How does a binder grip a surface made mostly of loops? On this DUF2141 domain-containing protein from Cellvibrio, the site mixes nonpolar side chains, which favor burial, with polar groups and exposed backbone, which need hydrogen-bond partners once water is displaced. Our binder, a nanobody, has to accommodate both.

Target sequence: MKRFRFTLLLSSFALSTLASSNSMAHELTLTIDKIKNTKGVMMIALHNSEAGYATNKATFSSQKLAVTGETMTVNFGDVPAGNYAIKLFQDENENGALDTNLLGIPSEGYGFSNNGGAMGQPDFKDATFSVADKTLITIHLR

Starting nanobody: QVQLVESGGGLVQVGGSLRLSCVVSGSISSFYVMGWYRQAPGKRREMVADIPSVGFASYAGSVKGRFTISRDNAKKTSYLQMNNVKPEDTGVYYCRLRSGSIYWGQGTQVTVSS

Structure prediction before any mutation:
């Protein structure tokens, strides 16, 4: 962020600034693909902290959207510039939980920003992406 | 050969907090579901929370918003953070692991006093 702005005009003042820490907000859009069926709802969490990401609590934003096809577009609207992670799952039977088979292996689709998850939930640092301008993230459902 | 060892139980005042831990030893697959169950005297053992290896924890309605399960896959450990505890949270808390078979810890007593 530029240190000084001040004003958009030629004139002067006090600015500590006209704007709050010019915390620019930018449009964030998520595309989810590789969806294998249209059952249930997609449970989507946008996190801006490691603790929230780890516990799936204190989300920055969450959405519960009907699954409509092999791809979905999810709008988060304008979000403050910063670092975020997304985790999501398809709740096919709408029981509010990610179902697993007898071996503990997920039986419903799931995904993370940066497309980790082959060996369990990726660490926050590996799922993190920056929002610094208009941002599009793609998650391939596993 | 899989063993689960709970720790962190004890006496806690109403409205207080307590953190339980469960360490898994032995050979298990990469995917397993960790959980916490509890049993009050004279009642059935009931689910409190569980968390698959890929995350996405689930909670009993009676603890939603107050309790948080988490896990550290590298340490094969799960945690139950109990906040704003109530007298009805008193009981023996059991760690549970599911991976083909179901394994239980020995239990750790939590007592909420006023």
């Amino acid at each position: 962020m530029k240190r000084f702005r001040f004003t958009l005009l030629l004139s002067s003042f006090a600015l500590s600034t006209l704007a709050s820490s010019n915390s620019m907000a930018h449009e964030l859009t998520l595309t989810i693909d590789k969806i294998k069926n249209t059952k249930g709802v997609m449970m989507i969490a946008l996190h801006n902290s490691e603790a929230g990401y780890a516990t799936n609590k204190a989300t920055f934003s969450s959405q519960k959207l009907a699954v409509t096809g092999e791809t979905m577009t999810v709008n988060f609207g304008d979000v403050p510039a910063g670092n975020y992670a997304i985790k999501l799952f398809q709740d096919e039977n709408e029981n509010g939980a990610l179902d697993t088979n007898l071996l503990g292996i997920p039986s419903e689709g799931y995904g993370f920003s940066n497309n980790g998850g082959a060996m369990g939930q990726p660490d926050f640092k590996d799922a993190t992406f920056s929002v610094a301008d208009k941002t599009l993230i793609t998650i391939h459902l596993r | 050969q899989v063993q689960l060892v709970e720790s962190g139980g004890g006496l806690v005042q109403v409205g207080g907090s307590l953190r339980l831990s469960c360490v898994v030893s032995g050979s298990i697959s990469s995917f397993y579901v960790m959980g916490w169950y509890r049993q009050a005297p004279g009642k059935r053992r009931e689910m409190v929370a569980d968390i698959p290896s890929v995350g996405f924890a689930s909670y009993a309605g009676s603890v939603k918003g107050r309790f948080t399960i988490s896990r550290d896959n590298a340490k094969k450990t799960s945690y139950l953070q109990m906040n704003n505890v109530k007298p009805e949270d008193t009981g023996v808390y059991y760690c549970r692991l599911r991976s083909g078979s179901i394994y239980w810890g020995q239990g750790t007593q939590v007592t909420v006093s006023s």

All structures and binding changes here are a computational model's predictions, not experimental observations. Numbering runs sequentially along each chain, not by an antibody scheme. Each round mutates the incumbent, the best design so far, and is compared with it.

## Round 1: F56N+S99P

In the binder's CDR2, Phe56 rests against target Lys87, Leu88, Phe89, Leu98 and Phe112, while CDR3 Ser99 grazes target Leu102 and Leu103. The modelled interface deteriorates sharply, and no reliable pose emerges. A small amide probably cannot replace the ring in this largely nonpolar pocket, though proline may also distort CDR3.

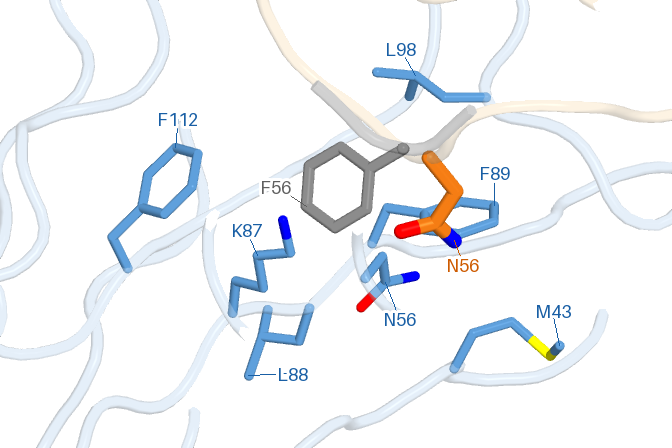
F56N overlaid on the earlier pose near target Lys87, Phe89 and Phe112, with the old side chain gray, the new one orange and target residues blue. Throughout, dashed lines are the polar contacts of just the one model drawn; only those that persist from model to model count as bonds in the text.

## Round 2: S30R+F56D+G100Q

Binder Ser30 in CDR1 brushes target Met119, Phe56 fills its pocket, and Gly100 in CDR3 shares a backbone hydrogen bond with target Leu102. Again the modelled interface deteriorates greatly, leaving no trustworthy placement. Burying aspartate's charge is a likely cost, but the other mutations could contribute.

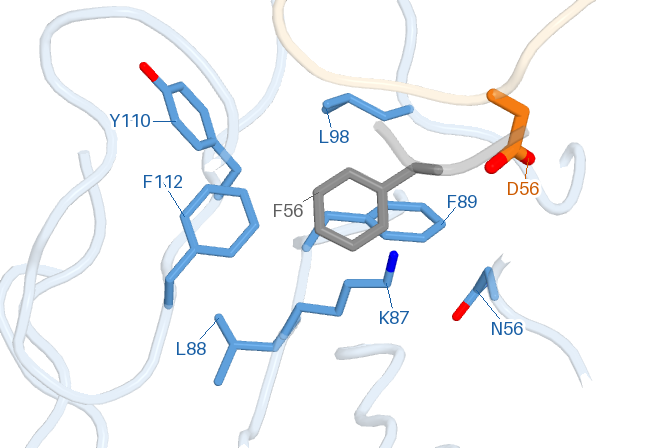
F56D with target Lys87, Phe89 and Leu98.

## Round 3: V33T+G55A+F56E

Besides Phe56, this round changes binder Val33, which leans on target Thr100, and Gly55, which skims target Leu98 and Gln121. The modelled interface deteriorates severely, with no dependable pose. Glutamate reaches farther than aspartate, but plausibly still puts charge where a nonpolar face is needed.

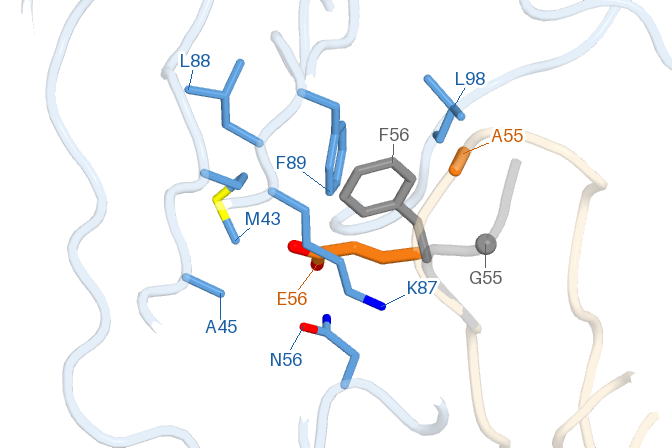
F56E and G55A overlaid on the earlier pose, near target Lys87, Phe89 and Leu98.

## Round 4: F31M+S53T

Binder Phe31 in CDR1 covers target Ile105 and Pro106, and Ser53 in CDR2 hydrogen-bonds to target Gln121, backbone to backbone. The modelled interface improves, and this variant becomes the incumbent.

Met31 lies against target Ile105 and Met119, and binder Phe56 adds target Tyr110. Thr53 only brushes target residues 119 to 121. Flexible methionine may fit this patch better than a rigid ring, though the mutations are not tested separately.

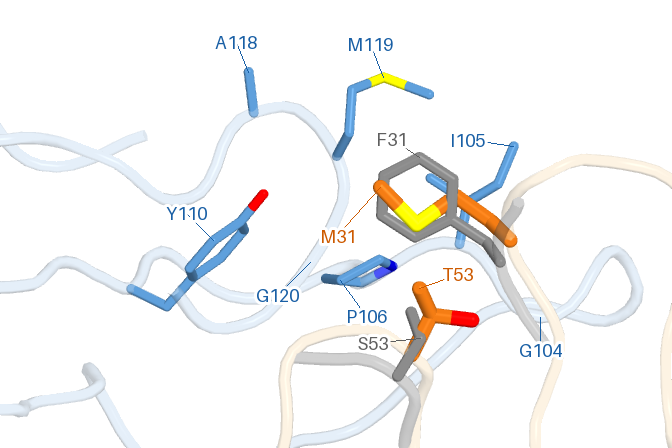
F31M and S53T with target Ile105, Pro106 and Met119.

## Round 5: S30R+S58T

Binder Ser30 and CDR2 Ser58 make glancing contact with target Met119 and Ala97, respectively. The modelled interface is essentially unchanged, so the incumbent stays. Arg30 and Thr58 sit more closely against those partners, and the backbone of binder Ala57 gains a hydrogen bond to target Asn56. Extra contacts need not raise predicted affinity.

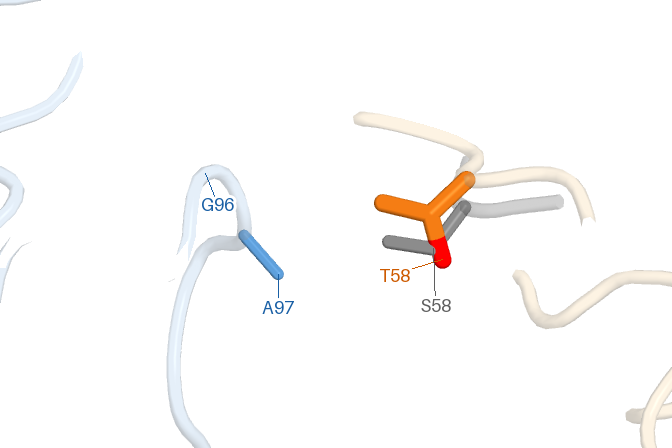
S58T beside target Gly96 and Ala97.

## Round 6: P52T+G55Q+A57Q

Within the binder's CDR2, Pro52 meets target Thr100, Gly55 grazes target Gln121, and Ala57 has no persistent partner. A large deterioration of the modelled interface follows, and the placement becomes uncertain. Proline and glycine often set a loop's shape, so replacing them may misplace binder Phe56.

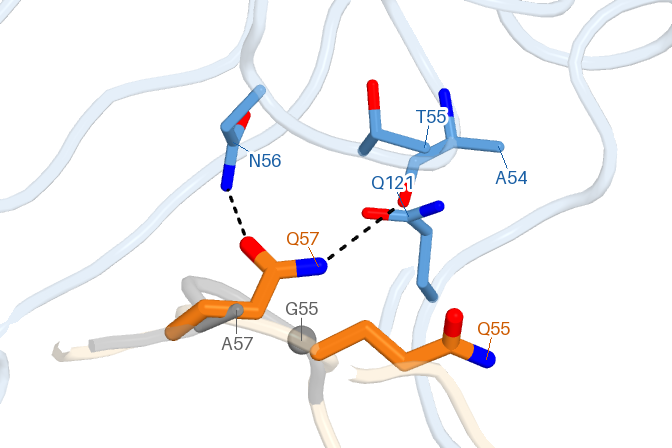
G55Q and A57Q near target Thr55, Asn56 and Gln121.

## Round 7: F56Y+G100L

Binder Phe56 occupies its pocket, and Gly100 holds the backbone of target Leu102. The modelled interface deteriorates steeply, without a credible pose. Tyrosine keeps the ring, but its hydroxyl needs room and a partner. Alternatively, leucine may crowd the backbone pairing.

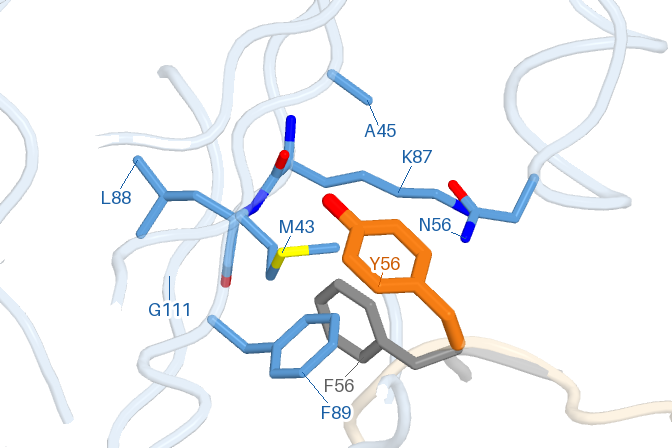
F56Y overlaid on the earlier pose, near target Lys87, Leu88 and Phe89.

## Round 8: S30R+R98K+S101G

Binder Ser30 brushes target Met119. In CDR3, Arg98 hydrogen-bonds to target Thr100 and the backbone of Asn101, while Ser101 has no lasting contact. Here the modelled interface improves, and all three mutations carry forward.

Lys98 retains those bonds, adds one to the target's Thr100 backbone and lies along Leu102, which binder Gly101 just reaches. Arg30 rests on target Met119, and the bond from binder Ala57 to target Asn56 reappears. Lysine's compact amino group may suit this cluster of oxygen atoms, although its contribution is not isolated.

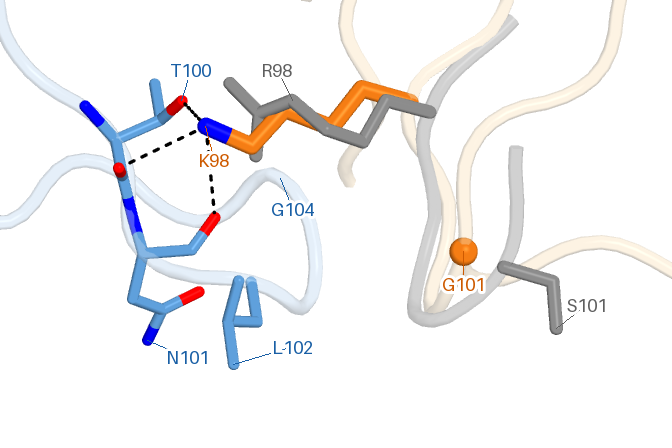
R98K and S101G with target Thr100, Asn101 and Leu102.

## Round 9: S29K+S99G

Binder Ser29 and Ser99 both lightly touch target Leu103, and Ser99 also reaches Leu102. The modelled interface deteriorates markedly.

Lys29 finds no stable partner, and Gly99 only skims target Leu103. Binder Tyr32 and Val33 gain contact around target Gly104, but Arg30 loses target Met119, Met31 loses Ile105, and Lys98 loses its bond to the Thr100 backbone. The serines may help position their loops.

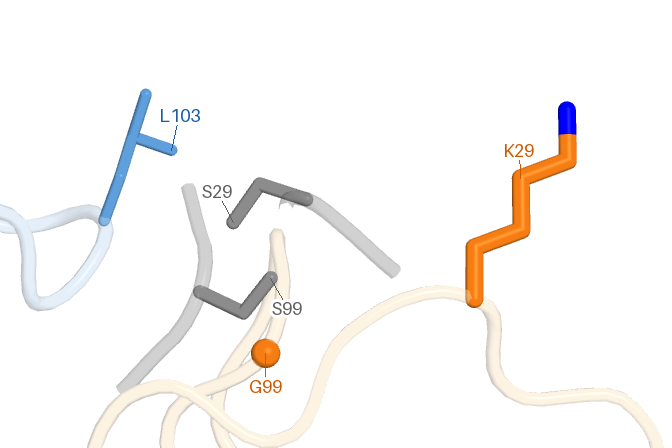
S99G and S29K near target Leu103.

## Round 10: V33N+V54L+F56Y

Binder Val33 sits against target Thr100, Val54 against target Pro106, Tyr110 and Gly120, and Phe56 in its pocket. The modelled interface deteriorates, and the pose changes.

Leu54 now takes the pocket, meeting target Lys87, Phe89, Leu98 and Phe112 and pairing with the Leu98 backbone. Tyr56 moves to target Met43 and Gly96, while Asn33 hardly reaches Thr100. The swap suggests that the pocket prefers a purely nonpolar occupant.

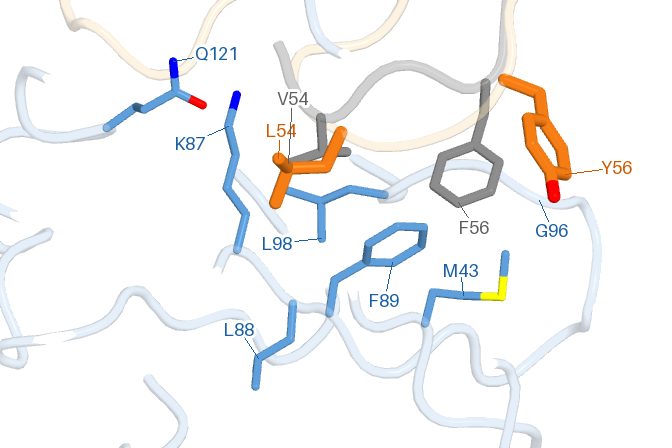
V54L and F56Y, with the old binder overlaid on the new pose, near target Met43, Phe89 and Leu98.

## Round 11: I28L+S58T

Binder Ile28 in CDR1 has no consistent target contact, and Ser58 skims target Gly96 and Ala97. This pair improves the modelled interface and joins the incumbent.

Thr58 settles against target Ala97, plausibly through its added methyl, while Leu28 still has no regular partner. Binder Met31 gains target Pro106, and Pro52 loses Thr100. Since S58T brought no net gain in round 5, the benefit may depend on its background or on an indirect effect of Leu28.

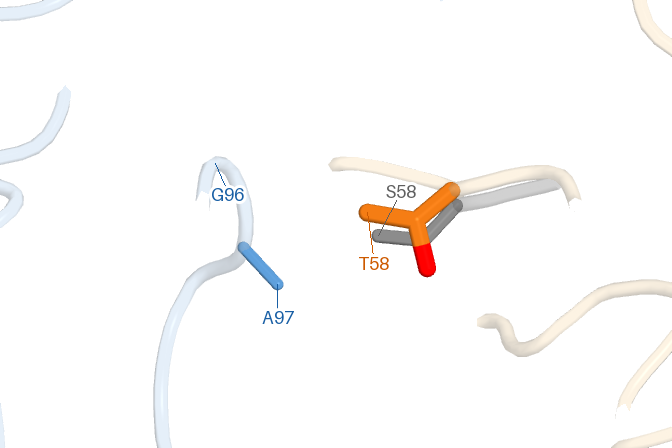
S58T with target Gly96 and Ala97.

## Round 12: M31R+V54L

Binder Met31 covers target Ile105 and Pro106, and Val54 adjoins target Pro106, Tyr110 and Gly120. The modelled interface suffers a large deterioration, with no convincing pose. Arginine brings charge to a greasy patch, and leucine, as round 10 also suggests, may not fit valine's place.

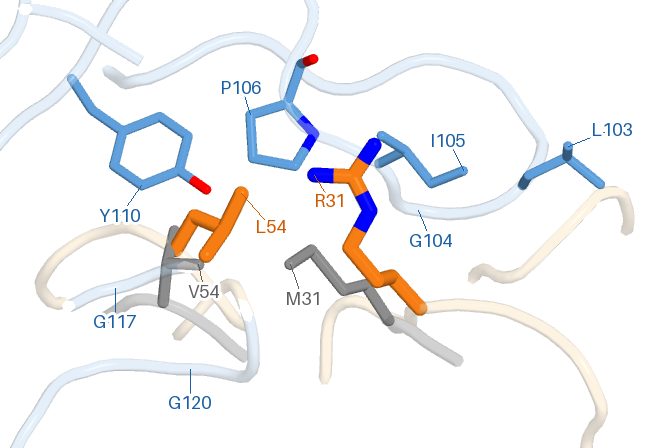
V54L and M31R overlaid on the earlier pose, near target Ile105, Pro106 and Tyr110.

## Round 13: R30K+Y32I

Binder Arg30 now only brushes target Ala118 and Met119, and Tyr32 grazes target Leu103 and Gly104. The modelled interface deteriorates heavily, and no pose can be trusted. Such light contacts do not explain the loss; Tyr32 might support the shape of CDR1.

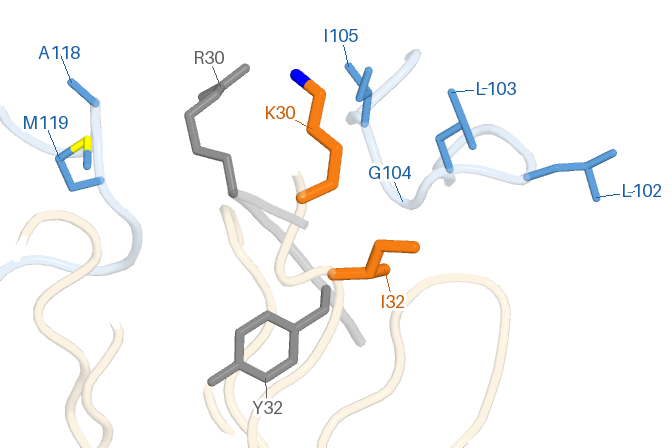
R30K and Y32I near target Leu103, Gly104 and Met119.

## Round 14: T58S+K98R

Binder Thr58 rests on target Ala97, while Lys98 hydrogen-bonds to the side chain and backbone of target Thr100 and lies along Leu102. With both reverted, the modelled interface deteriorates.

Ser58 loosens its contact with target Ala97. Arg98 keeps the target's Thr100 side chain and Leu102 but bonds to the backbone of Asn101 instead, and binder Pro52 regains Thr100. This supports threonine and lysine as a pair, without separating their effects.

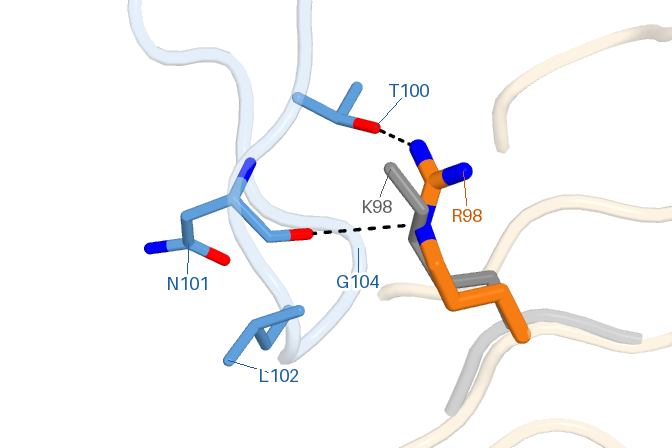
K98R with target Thr100, Asn101 and Leu102.

## Round 15: T53P+G55R

In the incumbent, binder Thr53 forms a backbone hydrogen bond with target Gln121, which Gly55 also grazes. The modelled interface deteriorates drastically, leaving the pose unresolved. Proline restricts the backbone and lacks an amide hydrogen, while arginine may crowd the turn.

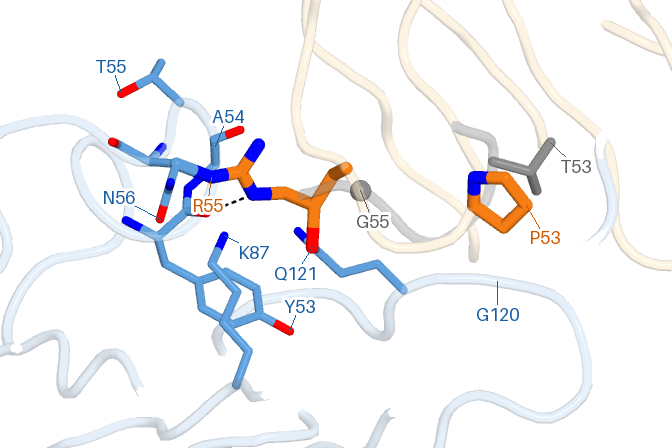
T53P and G55R near target Asn56, Gly120 and Gln121.

## Round 16: F56Q+T58S+S99A

Binder Phe56 fills the pocket, Thr58 meets target Ala97, and Ser99 brushes target Leu102 and Leu103. The modelled interface deteriorates strongly, with no reliable placement. A polar group at binder position 56 is again the likeliest cause, though that position is never mutated alone.

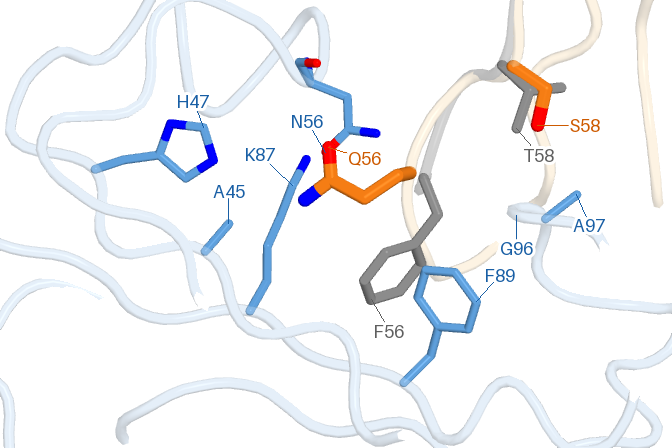
F56Q and T58S overlaid on the earlier pose, near target Lys87, Phe89 and Ala97.

## What the target wants

The best design is the round 11 incumbent, carrying I28L+S30R+F31M+S53T+S58T+R98K+S101G. Its modelled interface improves greatly on the start, although confidence in that interface is only moderate.

Final nanobody: QVQLVESGGGLVQVGGSLRLSCVVSGSLSRMYVMGWYRQAPGKRREMVADIPTVGFATYAGSVKGRFTISRDNAKKTSYLQMNNVKPEDTGVYYCRLKSGGIYWGQGTQVTVSS

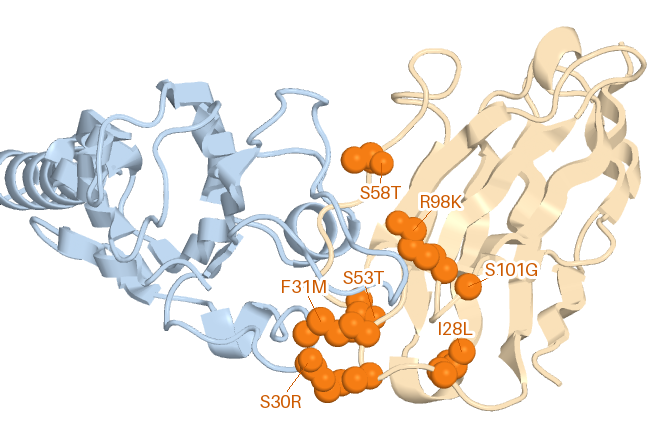
The final complex, with the target pale blue, the binder pale orange and side chains that differ from the start as orange spheres.

The predictions favor a nonpolar anchor in CDR2: binder Phe56 among target Lys87, Leu88, Phe89, Leu98, Tyr110 and Phe112, with compact Val54 beside target Pro106. They also favor flexible, nonpolar Met31 over target Ile105 and Pro106, Val33 against Thr100, and Thr58 against Ala97.

Around these, the preferred design satisfies polar groups. Binder Lys98 bonds to target Thr100, while Ser29, Thr53 and Gly100 engage the backbones of target Leu103, Gln121 and Leu102, respectively. Binder Ala57, Tyr59 and framework residues Phe67 and Thr68 hold target Thr55 to Lys57.

The predictions disfavor variants with polar or charged groups at binder position 56, charge at 31, a longer side chain at 54, or replacements for Gly55, Ser99 and Gly100. Because these mutations always come in combination, each warning is an inference.